# Shaping a minibinder for a DUF7344 protein

The target is a DUF7344 domain-containing protein from Halobacteriales, or possibly one domain of it: MLDTDAVFDVLAVRRRRYVLYALLEADGGLALADLAGLIAAAEASRPITAVAGACRRVAADLARTHLPALDREGLVEYDREREHASLADGHDRATSYLELASRYERPPTAATQGDTEPGR

The starting design is a 71-residue minibinder: MEKETLRELLSLLKEFAARRGDDATYRFVEDQEEALDRDEFDEEEFAAYFVEQLRRYYLEKRREERERRRQ

Modelled complex:
Amino acid sequence: MLDTDAVFDVLAVRRRRYVLYALLEADGGLALADLAGLIAAAEASRPITAVAGACRRVAADLARTHLPALDREGLVEYDREREHASLADGHDRATSYLELASRYERPPTAATQGDTEPGR
Amino acid sequence: MEKETLRELLSLLKEFAARRGDDATYRFVEDQEEALDRDEFDEEEFAAYFVEQLRRYYLEKRREERERRRQ
């Protein structure tokens, strides 16, 4: 069931990790456009309002490449017709690795990736 | 993090190391498993090691992709 190489193939790609981070904070998933905005802001270390031009490119990339890959691995449920992504039942082990990675790959010195995601 | 969850993550990294022939990582995981049993497990140390393995794997995949494109 869980292919170790497949998990690491997915987690090695930063944008795919960012998709999963965003969905872990969301209740019930996110629309593709909203997900793209969060990722564009995090990648630029700028507020969403400052990256409107990049959001479209990120959304296209997510829809073409990353969300289908995450869906194939059972980590995300991607509804292409509705343009909606949510966590799939099989996300638990990848999610645990992401919790570890998020502790390290986000340095304590600065919140350069949209640090004020409210802890709702 | 829960001990049970940490043990599962260690097991996965161990399997990953074994499939790559990465003896150093395999032995590191064995040491971490023993540390977990003795309540001496350092989550920060493990997280740093894990992220470094992801980074190494990413760079390896990029290198392989570039070589394929040259053909």
């Amino acid at each position: 069931m869980l292919d170790t190489d497949a998990v690491f193939d997915v987690l090695a790609v930063r944008r795919r990790r960012y998709v999963l981070y965003a969905l872990l904070e969301a209740d019930g998933g996110l629309a593709l456009a909203d997900l793209a905005g969060l990722i564009a802001a995090a990648e630029a270390s700028r507020p969403i309002t400052a990256v409107a031009g990049a959001c479209r490119r990120v959304a296209a990339d997510l829809a073409r490449t990353h969300l289908p890959a995450l869906d194939r691995e059972g980590l995300v449920e991607y509804d292409r017709e509705r343009e909606h992504a949510s966590l799939a039942d099989g996300h638990d082990r990848a999610t645990s690795y992401l919790e570890l990675a998020s502790r390290y790959e986000r340095p304590p010195t600065a919140a350069t990736q949209g640090d004020t995601e409210p802890g709702r | 993090m829960e001990k049970e969850t940490l043990r599962e993550l260690l097991s996965l990294l161990k399997e990953f190391a074994a499939r790559r022939g990465d003896d150093a990582t395999y032995r590191f995981v064995e040491d971490q498993e023993e540390a977990l049993d003795r309540d001496e497990f350092d989550e920060e140390e493990f997280a740093a090691y894990f992220v470094e393995q992801l980074r190494r794997y990413y760079l390896e995949k990029r290198r392989e992709e570039r070589e394929r494109r040259r053909q």

The site on the target is mostly helical and draws on two stretches of chain. One, from L2 to R17, includes D5, F8, D9 and A12. The other, from S96 to E105, includes Y97, L100, A101, R103 and Y104.

Each round makes one swap in the incumbent, the best binder so far, and compares the result with it. All structures and binding changes here are computed predictions, not laboratory observations.

## Round 1: L54Q

The first swap puts polar glutamine in place of leucine in the binder's third helix. The starting design cannot be placed reliably on the target, so L54 has no known partners. Predicted binding is weaker. The variant's placement is also uncertain, leaving lost hydrophobic packing only a guess.

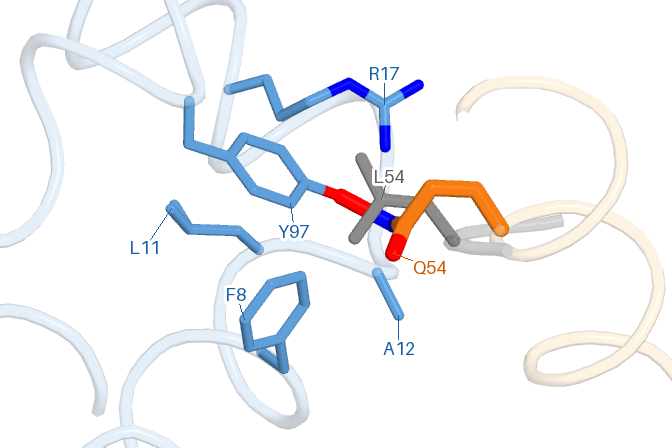
L54Q is shown with target F8, L11, A12, R17 and Y97, the old side chain in gray, the new in orange and target residues in blue. Each close-up shows one of several predicted models, with close polar atoms joined by dashes; the discussion ignores those that don't recur across predictions.

## Round 2: F46E

Binder F46, also in helix 3 and without known partners, trades its aromatic ring for a negative charge. The swap is predicted to be damaging. Neither version docks convincingly, so contacts cannot tell us why.

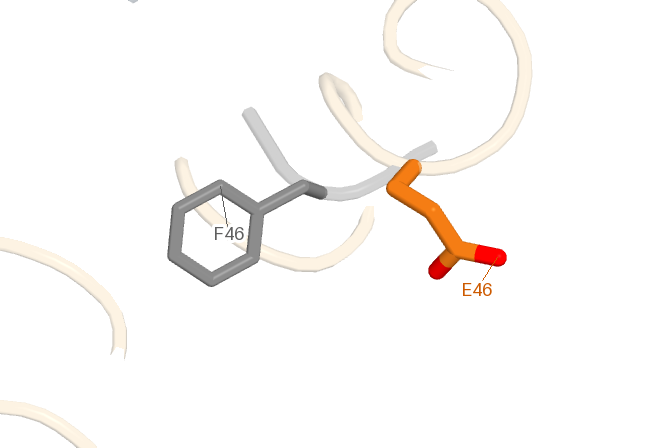
F46E is shown with the old binder laid onto the new pose and no target residue close enough to draw.

## Round 3: Y58H

Further along helix 3, binder Y58, whose contacts are undefined, becomes the smaller, more polar histidine. This is predicted to be harmless. The binding geometry remains unresolved, and the starting design stays the incumbent.

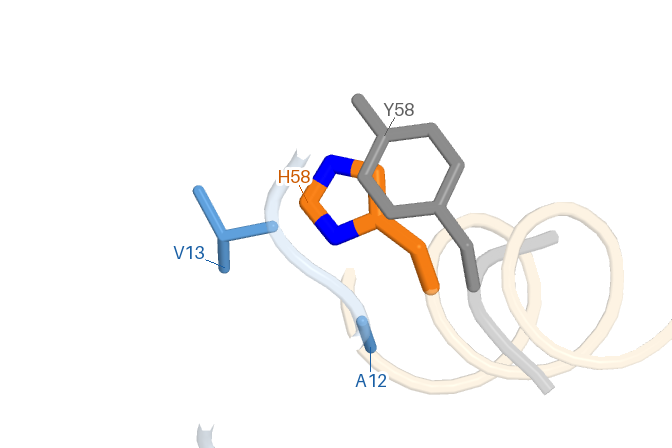
Y58H is shown with target A12 and V13.

## Round 4: E15D

In the binder's first helix, E15 is shortened by one carbon and keeps its charge. It has no dependable contacts beforehand. Predicted affinity is about the same, and the complex is still too uncertain to interpret.

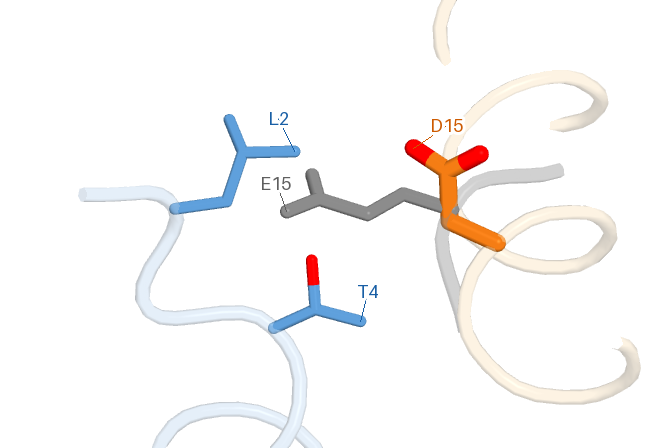
E15D is shown with target L2 and T4.

## Round 5: E43N

Binder E43 in helix 3, again without assigned partners, becomes a shorter, neutral asparagine. The result is a predicted loss. The charge may matter, but there is no trustworthy arrangement in which to check.

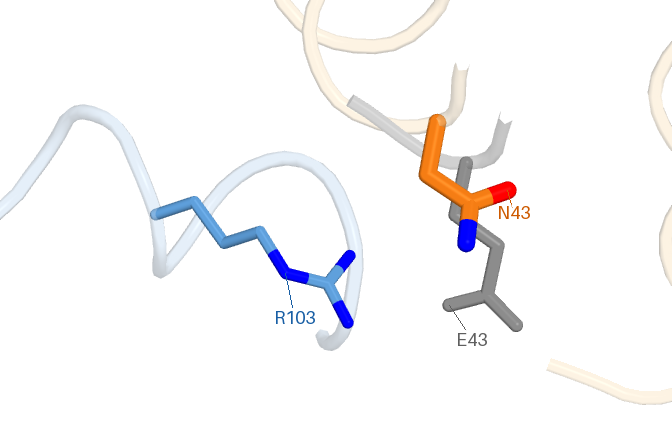
E43N is shown with target R103.

## Round 6: L12N

Binder L12 in helix 1 has no established contacts either. It becomes asparagine, whose amide can donate and accept hydrogen bonds. Predicted binding is far stronger, and this variant becomes the incumbent.

The binder now has a well-defined position, with N12 hydrogen-bonded to target Y97. Leucine's side chain cannot make that bond. Because hydrogen bonds are directional, this one plausibly helps select a single arrangement of the helices on the target.

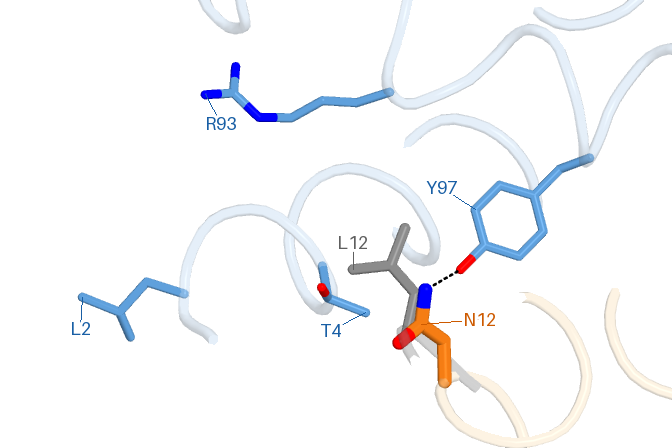
L12N is shown with target L2, T4, R93 and Y97.

## Round 7: L13A

Next door, binder L13 only grazes target F8, and the swap trims it to alanine. Predicted affinity is lower, so L13 stays. A13 grazes F8 too, which leaves the loss unexplained by contacts. Leucine may fill space beside the ring or support the binder's own core.

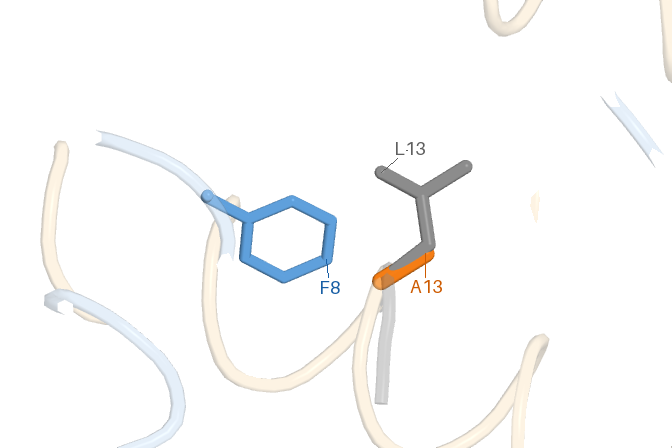
L13A is shown with target F8.

## Round 8: L9I

Binder L9 in helix 1 rests against target S96, Y97 and L100. Isoleucine has the same atoms but branches closer to the backbone. The swap is predicted to be advantageous, and the new incumbent carries both L12N and L9I.

I9 meets the same partners, so their identity does not explain the gain. Its shape probably fits this largely nonpolar patch better.

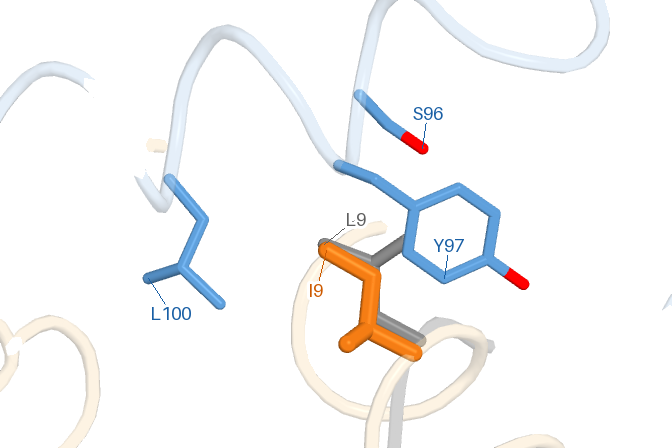
L9I is shown with target S96, Y97 and L100.

## Round 9: E44L

Binder E44 in helix 3 forms a salt bridge with target R103, and it becomes uncharged leucine. The swap is predicted to be tolerated, though without a gain it is not kept. L44 merely brushes target R103 and Y104. The bridge may be worth little because water competes for exposed charges, or because binder E43 also lies against R103.

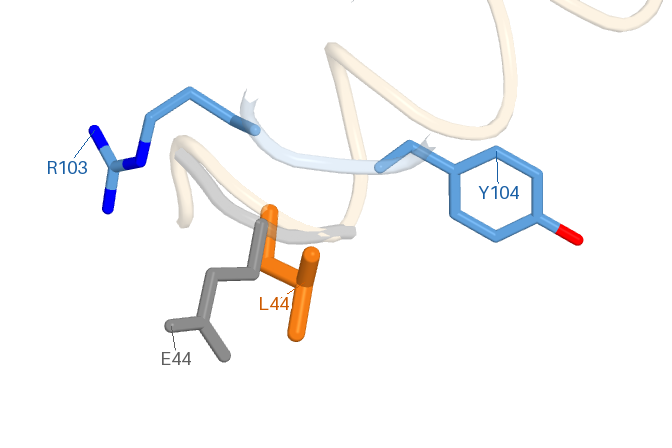
E44L is shown with target R103 and Y104.

## Round 10: R70E

Near the end of helix 3, binder R70 makes no lasting contact with the target. The swap reverses its charge. Predicted binding is essentially unchanged, and R70 remains. E70 does not engage the target either, so this position is probably too remote to matter.

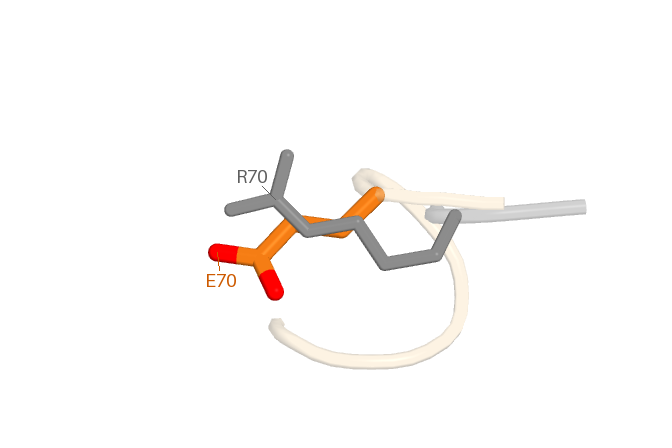
R70E is shown with no target residue close enough to draw.

## Round 11: Y58H

This swap returns in the current incumbent, where binder Y58 lies against target A12 and V13. Again it is predicted to be harmless, and the incumbent stands. H58 covers the same residues, suggesting that either ring serves these small nonpolar side chains and that tyrosine's hydroxyl adds little.

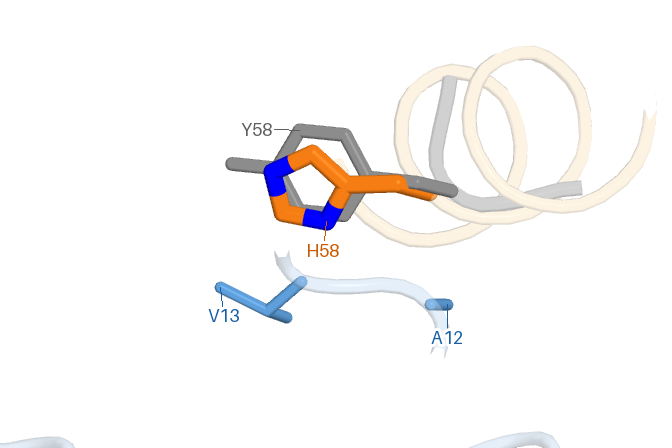
Y58H is shown with target A12 and V13.

## Round 12: L54T

Binder L54 now nestles against target L11, A12 and R17. It becomes threonine, which is shorter and carries a hydroxyl. The predicted loss is large.

T54 touches target F8 and A12 but misses L11 and R17. Elsewhere, binder E43 and E44 lose their contacts with target R103, and binder F50 loses target A101. Helix 3 seems to need leucine's nonpolar bulk to sit properly, which would also fit the predicted loss with glutamine in round 1.

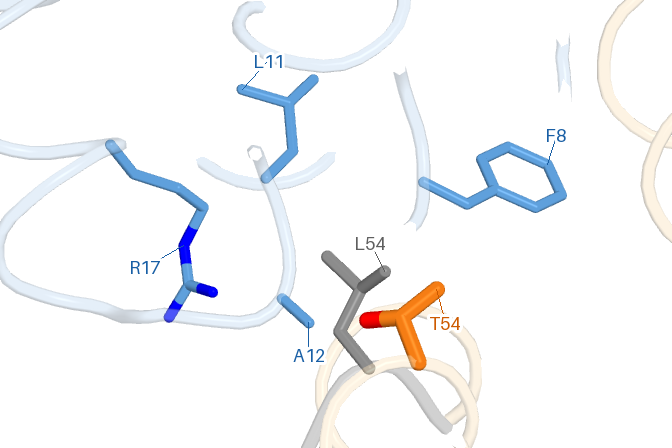
L54T is shown with target F8, L11, A12 and R17.

## Round 13: F16M

Binder F16 in helix 1 presses against target D5 and F8. Methionine replaces its rigid ring with a flexible chain. Predicted binding is weaker.

M16 keeps those partners and adds target T4. Binder L54 picks up target F8, while binder I9 loses target L100. A flat ring probably suits F8 better and helps hold helix 1 in place. Extra partners need not mean a better fit.

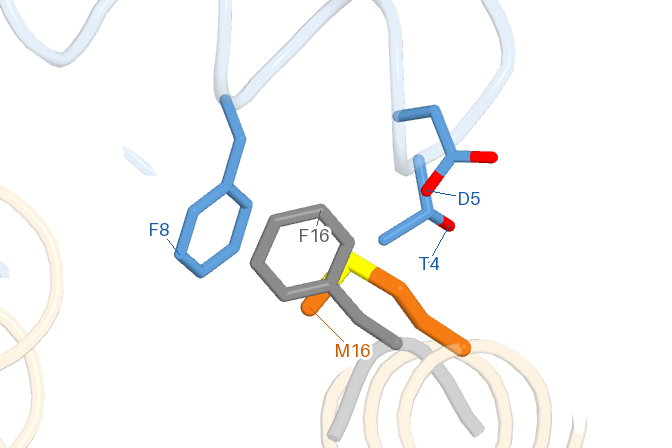
F16M is shown with target T4, D5 and F8.

## Round 14: A48E

Binder A48 in helix 3 sits against target Y104, and the swap introduces a longer, charged glutamate. Predicted affinity holds about level, so alanine is retained. E48 still touches Y104, perhaps with its carbon chain while its charge points into water.

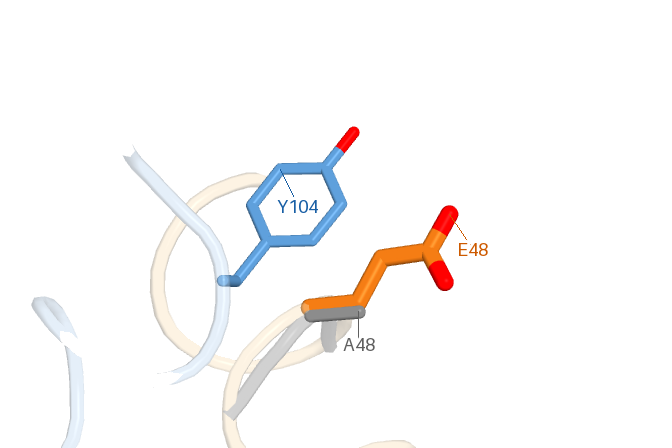
A48E is shown with target Y104.

## Round 15: A48L

The same alanine, beside target Y104, now becomes leucine. This is predicted to be harmful. L48 keeps the Y104 contact, but binder F50 loses target A101, and binder L54 exchanges target R17 for F8. Since glutamate is tolerated, size alone is an unlikely cause. Leucine's branched, nonpolar tip may settle against Y104 in a way that shifts the helix.

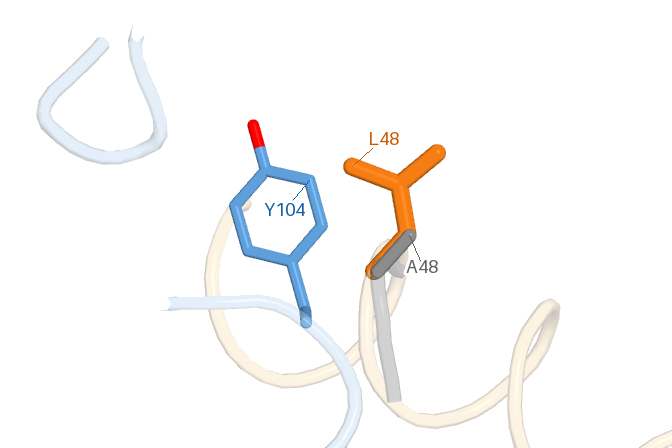
A48L is shown with target Y104.

## Round 16: V51E

A turn further along, binder V51 fits against target A101 and Y104. It becomes glutamate. Predicted affinity is much lower, and the binder no longer has a reliable placement. No new contacts can be read, but forcing a charge into a snug nonpolar spot would be costly because it must shed its water.

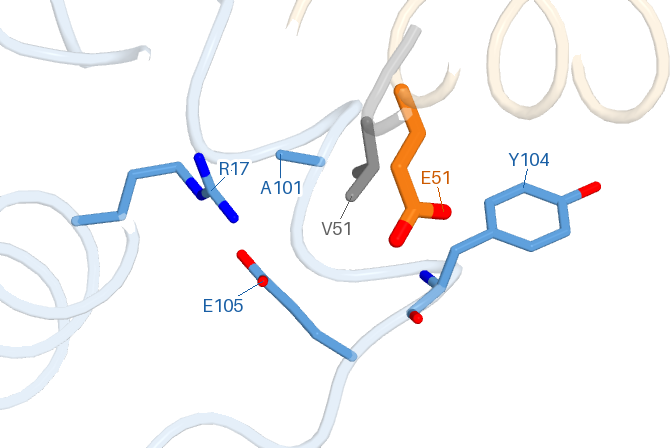
V51E is shown with target R17, A101, Y104 and E105.

## Round 17: F50L

Binder F50 in helix 3 spans target F8, Y97, L100 and A101, linking both stretches of the site. Leucine is also hydrophobic, but smaller. Predicted binding is weaker.

L50 retains only target L100, and a new contact between binder M1 and target S96 does not make up the difference. The ring's reach and flat face are probably needed to meet the target's aromatic residues.

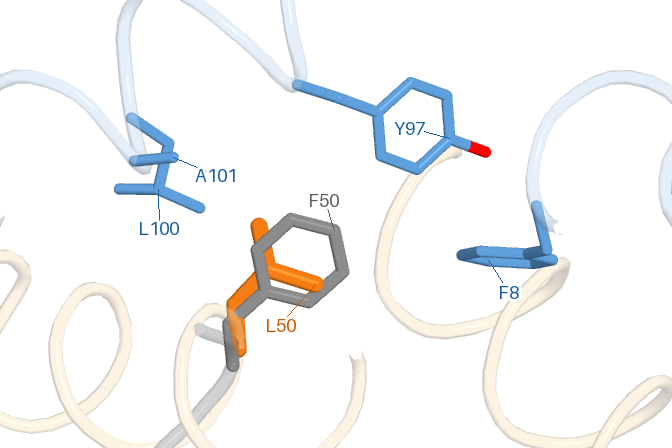
F50L is shown with target F8, Y97, L100 and A101.

## The resulting design

The best design overall comes from round 8 and carries L12N and L9I. Its predicted binding is far stronger than that of the start, and its interface is modelled with confidence.

Its sequence is: MEKETLREILSNLKEFAARRGDDATYRFVEDQEEALDRDEFDEEEFAAYFVEQLRRYYLEKRREERERRRQ

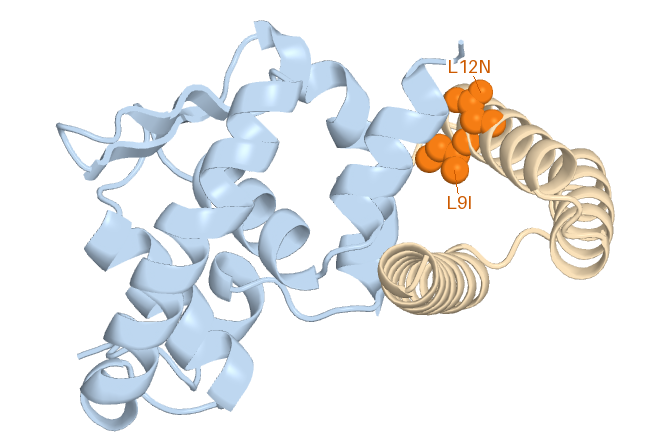
The whole final complex is shown with the target in pale blue, the binder in pale orange and the changed side chains, L9I and L12N, as orange spheres.

## What this target wants

The predictions favor a hydrophobic face built from binder helices 1 and 3, with a well-placed polar partner for target Y97. In helix 1, that means asparagine at 12 for the hydrogen bond, isoleucine at 9 against target S96, Y97 and L100, and leucine at 13 and phenylalanine at 16 beside target F8. In helix 3, they favor phenylalanine at 50 across the site, valine at 51 against target A101 and Y104, and leucine at 54 against target L11, A12 and R17.

Binder F46, on target L100, and E43, paired with target R103, also look worth keeping, although both were tested only before the binder had a clear placement. The modelled salt bridges from binder R19 to target D5 and from binder K61 to target D9 are untested, as is binder Y57's hydrogen bond to D9. Binder positions 44, 58 and 70 appear forgiving of the swaps tried, and 48 accepts alanine or glutamate.

The predictions argue against trimming binder L13, removing the rings at 16 and 50, or placing leucine at 48. Above all, they disfavor a negative charge at 51 and a small polar side chain at 54.